# Mutations in a minibinder against a Massilia phage tail assembly protein

## Target and starting design

The target is a phage tail assembly protein from Massilia, and the sequence used here may be a single domain of it. The site is mostly helical and combines nonpolar side chains with several acidic ones.

Target sequence: MAKTSNVKMSADGSAADITLTKPLNIDGTNVGALRMREPTVDDQLVHDLTNGSDAAREVEFMAKLCGLAPSNLRAMGLRDYRRVQEAFQLFID

Starting minibinder, 63 residues: MEELRELAEEALRVEKQLKAPSFMARVFFKLARKLLRNGFKSPFHRELFRVMYPSFRKRYLGQ

Computed backbone of the complex, before any changes:
């Protein structure tokens, strides 16, 4: 099977589109997909200076890149959260 | 460039001693490996490594 077919770079390369296995409720609306914008070096610097546990800081970072609140991502199933991590990794590769 | 090589090699030595590194630590180790393999040719990856290294040092090397 394909290694990762649910995380795709956008046509212009500025974002990654993430297909979810389960709809995520965002402010009363169920969505089946997320979009992560390309992280910048400054985004990484801000993340590295943020206080908190590794897990909490990571969720905040991923939420920021997806234009969401951390609470939105905390409600996500772990299978879908792994897809968010895969999207981030695409920009670093 | 010589300094970054030593830091990347140090990072990979630390990796060998870790049982369950966080996702971001795994990203950092992959970045270090990429740079060592490609001779540090990518300005983007070099700068990202420079930005991420202090946090890694603090967490894993007690700095």
């Amino acid at each position: 099977m394909a290694k990762t077919s649910n995380v795709k770079m956008s046509a212009d390369g500025s974002a990654a589109d993430i297909t979810l296995t389960k709809p995520l409720n965002i402010d009363g609306t169920n969505v089946g997909a997320l979009r992560m914008r390309e992280p910048t070096v400054d985004d990484q610097l801000v993340h590295d200076l943020t206080n908190g546990s590794d897990a909490a800081r990571e969720v905040e970072f991923m939420a920021k890149l997806c234009g969401l609140a951390p609470s939105n991502l905390r409600a996500m199933g772990l299978r879908d959260y792994r897809r968010v991590q895969e999207a981030f990794q695409l920009f670093i590769d | 460039m010589e300094e970054l090589r030593e830091l990347a090699e140090e990072a990979l030595r630390v990796e060998k001693q870790l049982k369950a590194p966080s996702f971001m630590a795994r990203v950092f180790f992959k970045l270090a490996r990429k740079l060592l393999r490609n001779g540090f040719k990518s300005p983007f990856h070099r700068e990202l490594f420079r930005v991420m290294y202090p946090s890694f040092r603090k967490r894993y090397l007690g700095q």

The binder meets the site with its second and third helices. On helix 2, F23 rests against target E58, Q85 and F88, M24 against target H47 and F88, and V27 against target F88 and I92, while K30 forms a salt bridge with target D93. On helix 3, F44, L48, V51, M52 and S55 together cover target V41, Q44, L45, D48 and I92. Binder H45 hydrogen-bonds to the backbone of target I92, and binder R59 pairs with target D54.

None of these binders has been made or assayed, and all structures and binding effects are computed. At each step, a script chooses mutations to apply to the running best, and the variant is compared with that design.

## Step 1: K34M/R59Q

The predicted effect of K34M/R59Q is negative. On helix 3, R59 forms a salt bridge with target D54, although it also lies near the like-charged target R57. Q59 offers D54 only a neutral hydrogen bond. On helix 2, K34 grazes target D93, and M34 makes similarly faint contact with target I92. Elsewhere, binder F23 gains contact with target M62, and binder L48 loses target I92.

Removing positive charge near the aspartates is a plausible cost, but the two mutations cannot be separated. The starting design remains the running best.

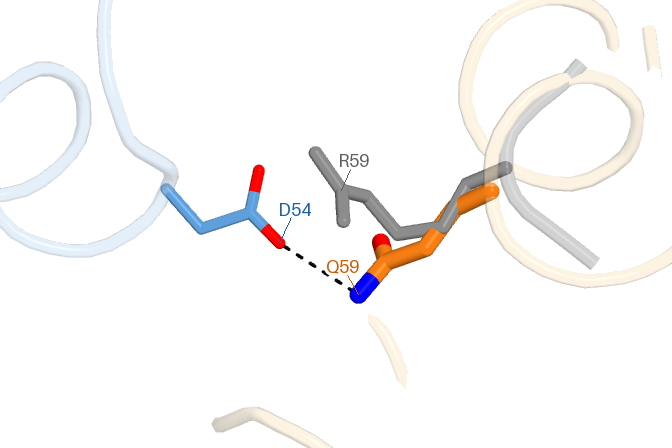
R59Q beside target D54, with the old side chain in gray, the new one in orange and the target in blue. Here and below, any dashes link polar atoms that lie close in one sampled model; the discussion ignores those that don't recur across predictions.

## Step 2: V27Y/K30R/F44L

With V27Y/K30R/F44L, computed binding goes down sharply. Beforehand, V27 fits against target F88 and I92, K30 pairs with target D93, and F44 on helix 3 leans on target V41. The variant cannot be placed reliably on the target, so its contacts are unknown.

Arginine keeps the charge and leucine stays nonpolar, which makes the bulky tyrosine the natural suspect, though this step does not isolate it. None of the mutations is kept.

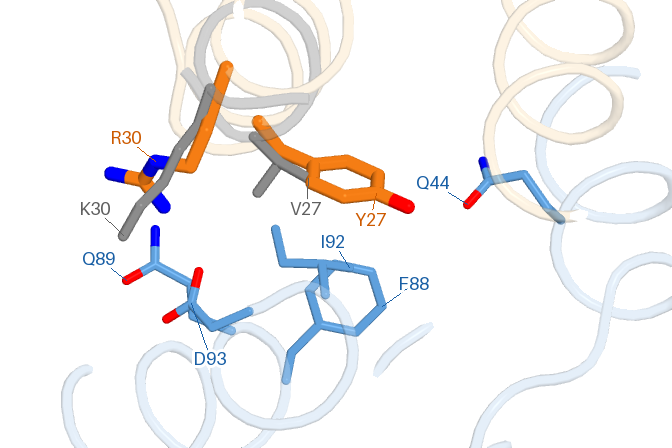
V27Y and K30R with target Q44, F88, Q89, I92 and D93.

## Step 3: F23Q/F44A

F23Q/F44A is expected to be a much weaker binder. The F23 ring on helix 2 lies against target E58, Q85 and F88, and the F44 ring meets target V41. With both rings gone, no dependable binding mode emerges.

Polar glutamine and small alanine both offer less nonpolar surface to bury, so either could contribute to the loss. The running best is unchanged.

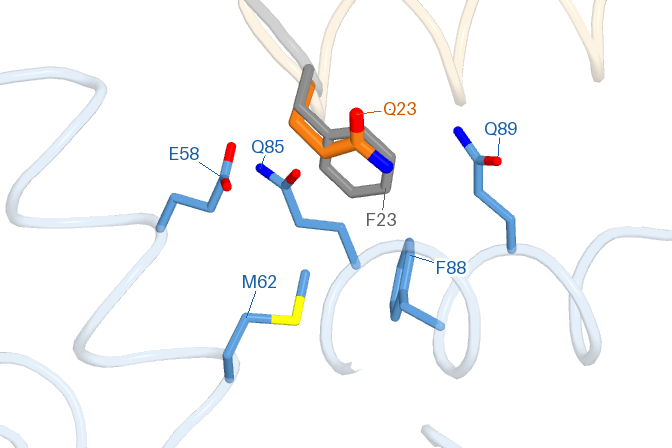
F23Q among target E58, M62, Q85, F88 and Q89.

## Step 4: V27T/K30Y

V27T/K30Y is predicted to be harmful. Both positions are on helix 2. Threonine resembles valine in shape but replaces a methyl group with a hydroxyl, and T27 keeps target I92 while losing target F88. Y30 lies against I92 and hydrogen-bonds to target D93, replacing the lysine's salt bridge. As in step 1, binder F23 gains target M62 and binder L48 loses I92.

The new contacts apparently do not repay the lost nonpolar packing and charge pairing. The pair is discarded.

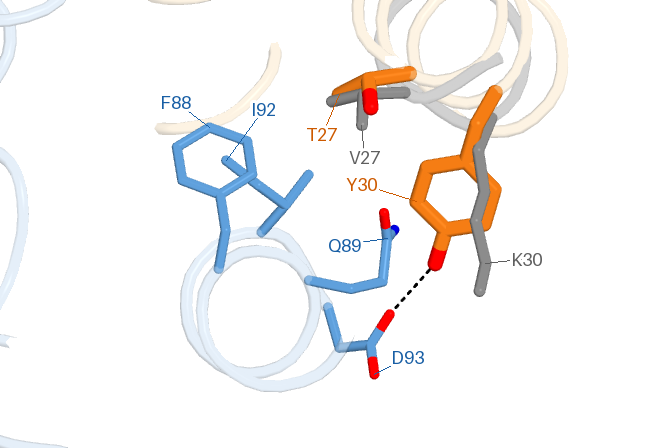
V27T and K30Y next to target F88, Q89, I92 and D93.

## Step 5: Q17S/F40L/Q63E

Computed binding goes down with Q17S/F40L/Q63E. Binder position 17 is on helix 1, and positions 40 and 63 are in loops. None has a lasting contact with the target before or after mutation, so the contacts do not explain the result. An effect on the binder's own fold is possible. The starting design is retained.

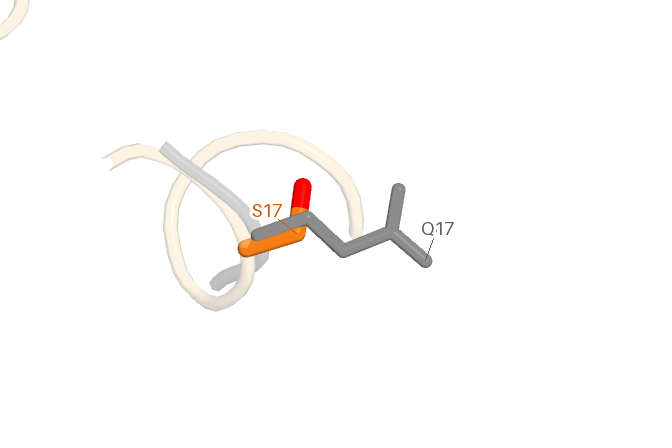
Q17S, with no target residue near enough to be drawn.

## Step 6: F23M/R59K

For F23M/R59K, the predicted effect is strongly negative. The original side chains supply the ring against target E58, Q85 and F88 and the salt bridge to target D54. The variant's position on the target is too uncertain to assign contacts.

Both mutations are conservative by chemical class, yet methionine lacks a flat, rigid ring and lysine lacks arginine's broad hydrogen-bonding group. Shape may therefore matter at one or both positions. Neither mutation is carried forward.

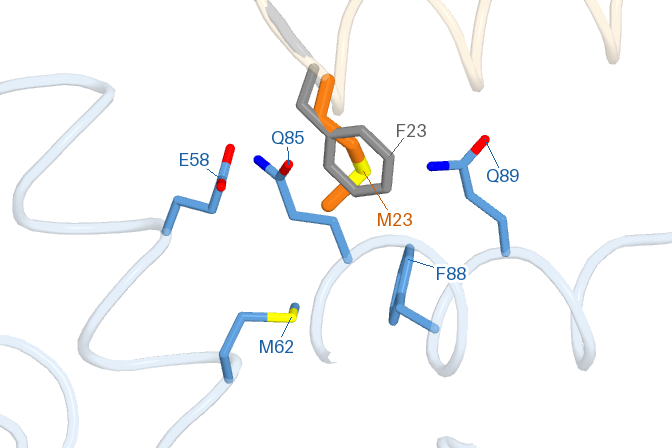
F23M with target E58, M62, Q85, F88 and Q89.

## Step 7: S22P

S22P is predicted to be helpful. In the loop just before helix 2, S22 only brushes target D54, whereas P22 sits against it. Nearby, binder M24 gains contact with target F61, while binder L48 loses target Q44.

Proline restricts the backbone and often suits the start of a helix. It may steady the segment carrying F23 and M24 as well as adding packing of its own. This variant becomes the running best.

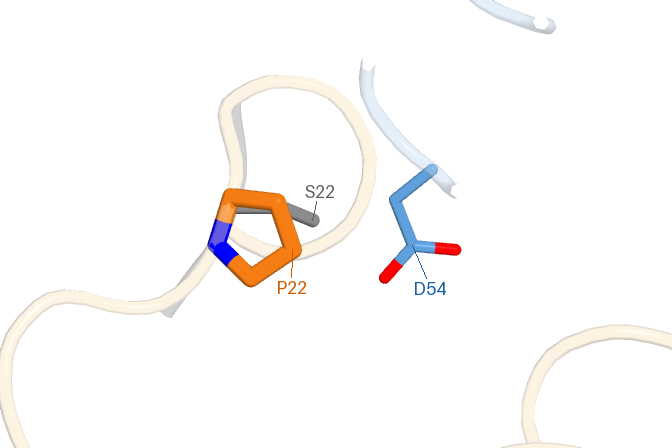
S22P beside target D54.

## Step 8: F23W/K30E/F44R

F23W/K30E/F44R sends computed binding far down. In the running best, F23 contacts target E58, Q85 and F88, K30 pairs with target D93, and F44 now only skims target F91 and I92. The variant yields no trustworthy complex.

Tryptophan may be too large for the space around position 23, and glutamate at 30 would put a negative charge beside D93. The share of each mutation, including F44R, is unresolved, and all are dropped.

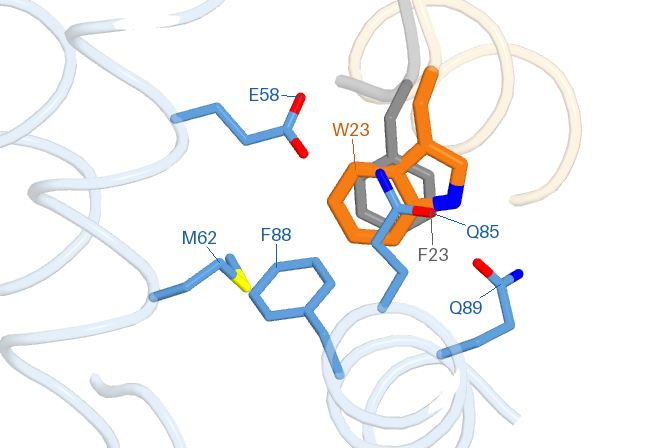
F23W among target E58, M62, Q85, F88 and Q89.

## Step 9: K34R/S55A

The K34R/S55A variant is expected to be a stronger binder. In the running best, K34 on helix 2 lies against target D93 without forming a salt bridge. R34 keeps that contact and adds the bridge, so D93 now pairs with both K30 and R34. On helix 3, A55 rests on target D48 just as S55 does.

Arginine's longer reach offers one explanation, and alanine's preference for helices offers another. Both mutations join S22P in the running best.

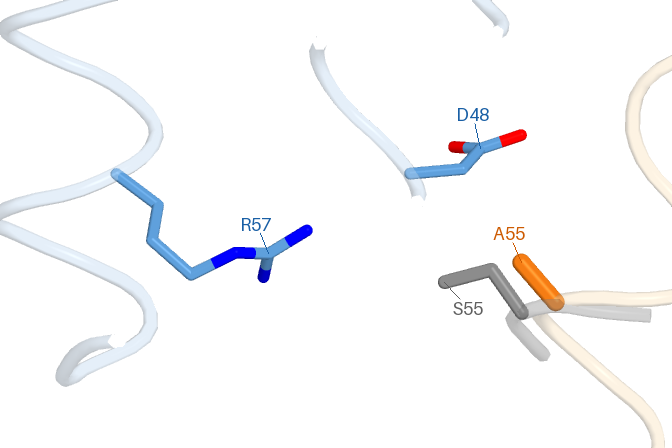
S55A with target D48 and R57.

## Step 10: L7M

L7M has a negative predicted effect. Neither leucine nor methionine at this helix 1 position stays in contact with the target. The only interface change is an added contact between binder F23 and target M62, which does not readily explain the loss. Packing within the binder could be involved. L7 is retained.

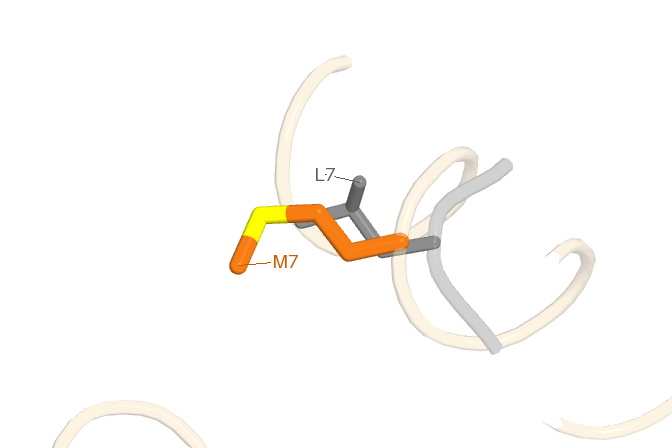
L7M, with no target residue close enough to show.

## Step 11: A32V

A32V is predicted to be harmless, leaving computed binding about the same. Although position 32 is on helix 2, neither side chain engages the target steadily, and the binder seems to accommodate the extra bulk. With no clear gain, the running best keeps A32.

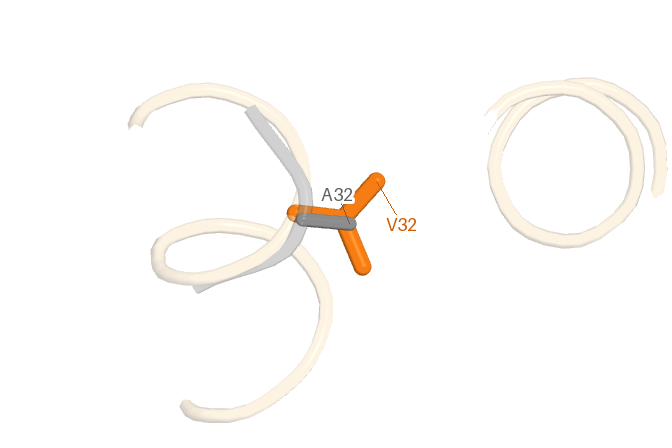
A32V, with no target residue within drawing range.

## Step 12: A55Q/R59E

The predicted effect of A55Q/R59E is strongly negative. On helix 3, Q55 still lies against target D48. The charge reversal at 59, however, turns the salt bridge with target D54 into a close approach of negative charges, and E59 pairs with target R57 instead. Binder P22 also loses D54, and binder R34 loses its bridge to target D93. Binder F44 and L48 regain target V41 and Q44, respectively.

These scattered changes suggest that the binder shifts, perhaps through repulsion from D54, although the larger residue at 55 may contribute. The variant is set aside.

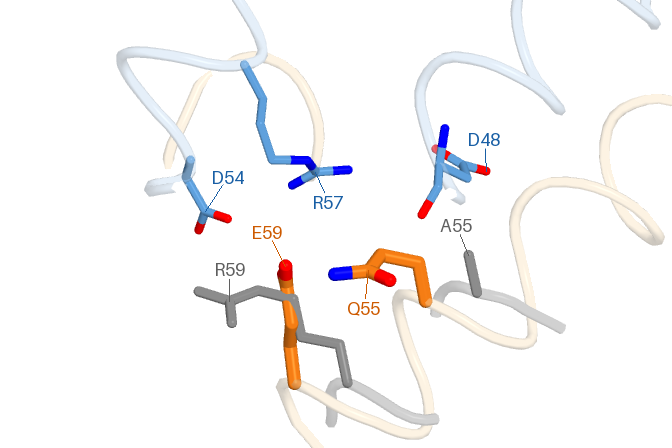
R59E and A55Q with target D48, D54 and R57.

## Step 13: F23N

With F23N, computed binding goes down steeply. A short polar amide replaces the ring that lies against target E58, Q85 and F88, and the binder no longer has a well-defined placement.

Because this mutation stands alone, it ties a large predicted loss directly to position 23. Asparagine probably cannot reproduce the ring's packing against F88 and the neighboring side chains. F23 stays.

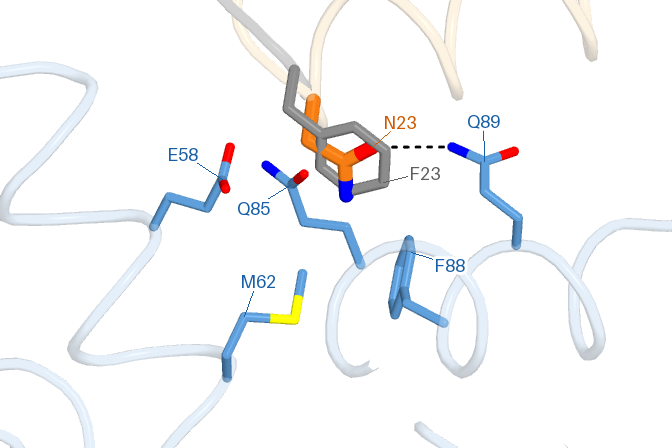
F23N with target E58, M62, Q85, F88 and Q89.

## Step 14: F23Y/F44H

F23Y/F44H is predicted to be very harmful. Before mutation, F23 is seated against target E58, Q85 and F88, while F44 has only marginal contact with target F91 and I92. The new complex is too uncertain to interpret.

Tyrosine preserves the ring but adds a hydroxyl that needs room and a hydrogen-bonding partner. A poor fit would agree with the other results at position 23, though an effect of H44 cannot be excluded. The running best is unchanged.

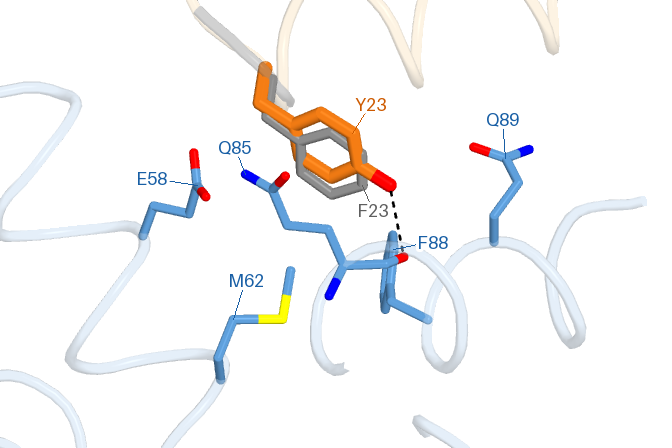
F23Y among target E58, M62, Q85, F88 and Q89.

## Step 15: A32V/F44K/V51L

Computed binding goes up with A32V/F44K/V51L. On helix 3, K44 replaces a ring that hardly engages the target and hydrogen-bonds to the backbone of target F91 and D93. L51 keeps valine's contacts with target V41 and Q44 and also reaches target L45, which V51 no longer contacts in the running best. Binder M52 loses target Q44, and V32 makes no persistent target contact.

Since A32V alone changes little, the gain probably comes from the lysine's hydrogen bonds, the leucine's longer nonpolar reach, or both. All three mutations are carried forward.

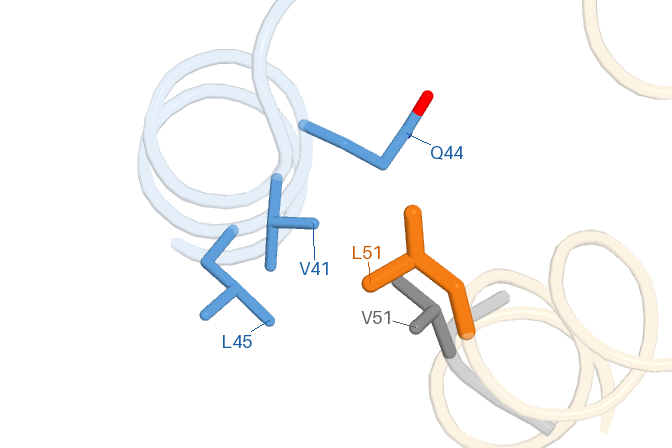
V51L beside target V41, Q44 and L45.

## Step 16: V27W

The V27W variant is expected to be a far weaker binder. Valine on helix 2 fits against target F88 and I92, whereas tryptophan leaves the binder without a credible docked arrangement.

The large indole ring likely crowds a closely packed part of the interface, which would also fit the result with tyrosine in step 2. V27 is retained.

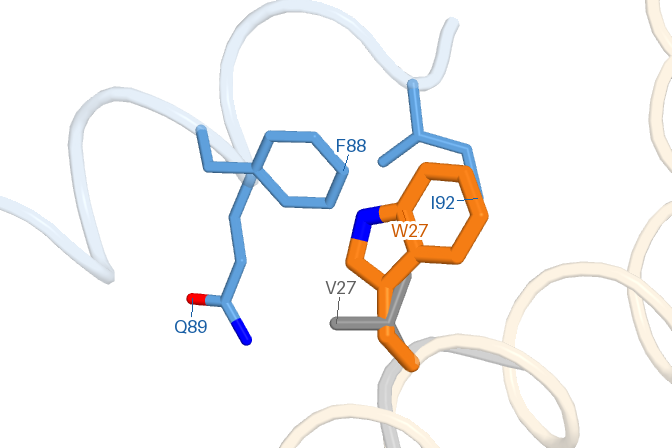
V27W with target F88, Q89 and I92.

## Final design

The overall best is the design from step 15, which carries S22P/A32V/K34R/F44K/V51L/S55A. It is predicted to bind much more strongly than the starting design, and its interface is modelled with confidence.

Final sequence: MEELRELAEEALRVEKQLKAPPFMARVFFKLVRRLLRNGFKSPKHRELFRLMYPAFRKRYLGQ

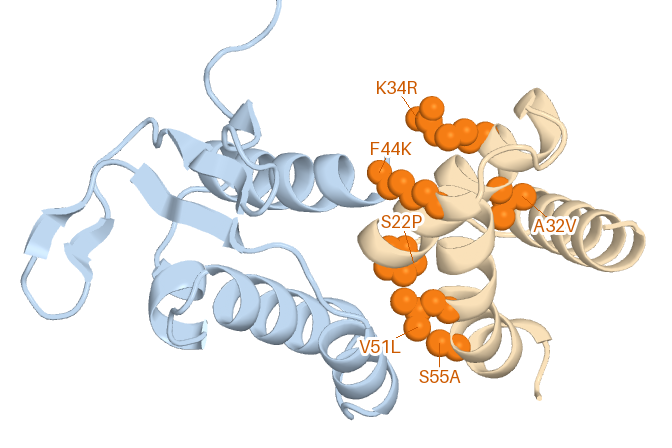
The whole final complex, with the target in pale blue, the binder in pale orange and side chains that differ from the start as orange spheres.

## What this target wants from a binder

The predictions favor a closely fitted nonpolar center around target F61, F88 and I92, supplied by binder F23, M24, V27 and L48. Position 23 favors phenylalanine: every variant replacing it shows a large predicted loss, although only asparagine is examined alone. Position 27 favors a small nonpolar side chain.

Around this center, the predictions favor positive charge facing the target's aspartates, with binder K30 and R34 at target D93 and binder R59 at target D54. Binder K44 and H45 add hydrogen bonds to the target's C-terminal backbone. Proline is favored at binder position 22, while leucine at 51, against target V41, Q44 and L45, and alanine at 55, against target D48, are supported only as parts of combinations.

The predictions argue against replacing F23 or placing a large aromatic residue at 27. With less certainty, because the evidence comes from combined mutations, they also disfavor a polar residue at 27 and the removal or reversal of the positive charges facing target D54 and D93.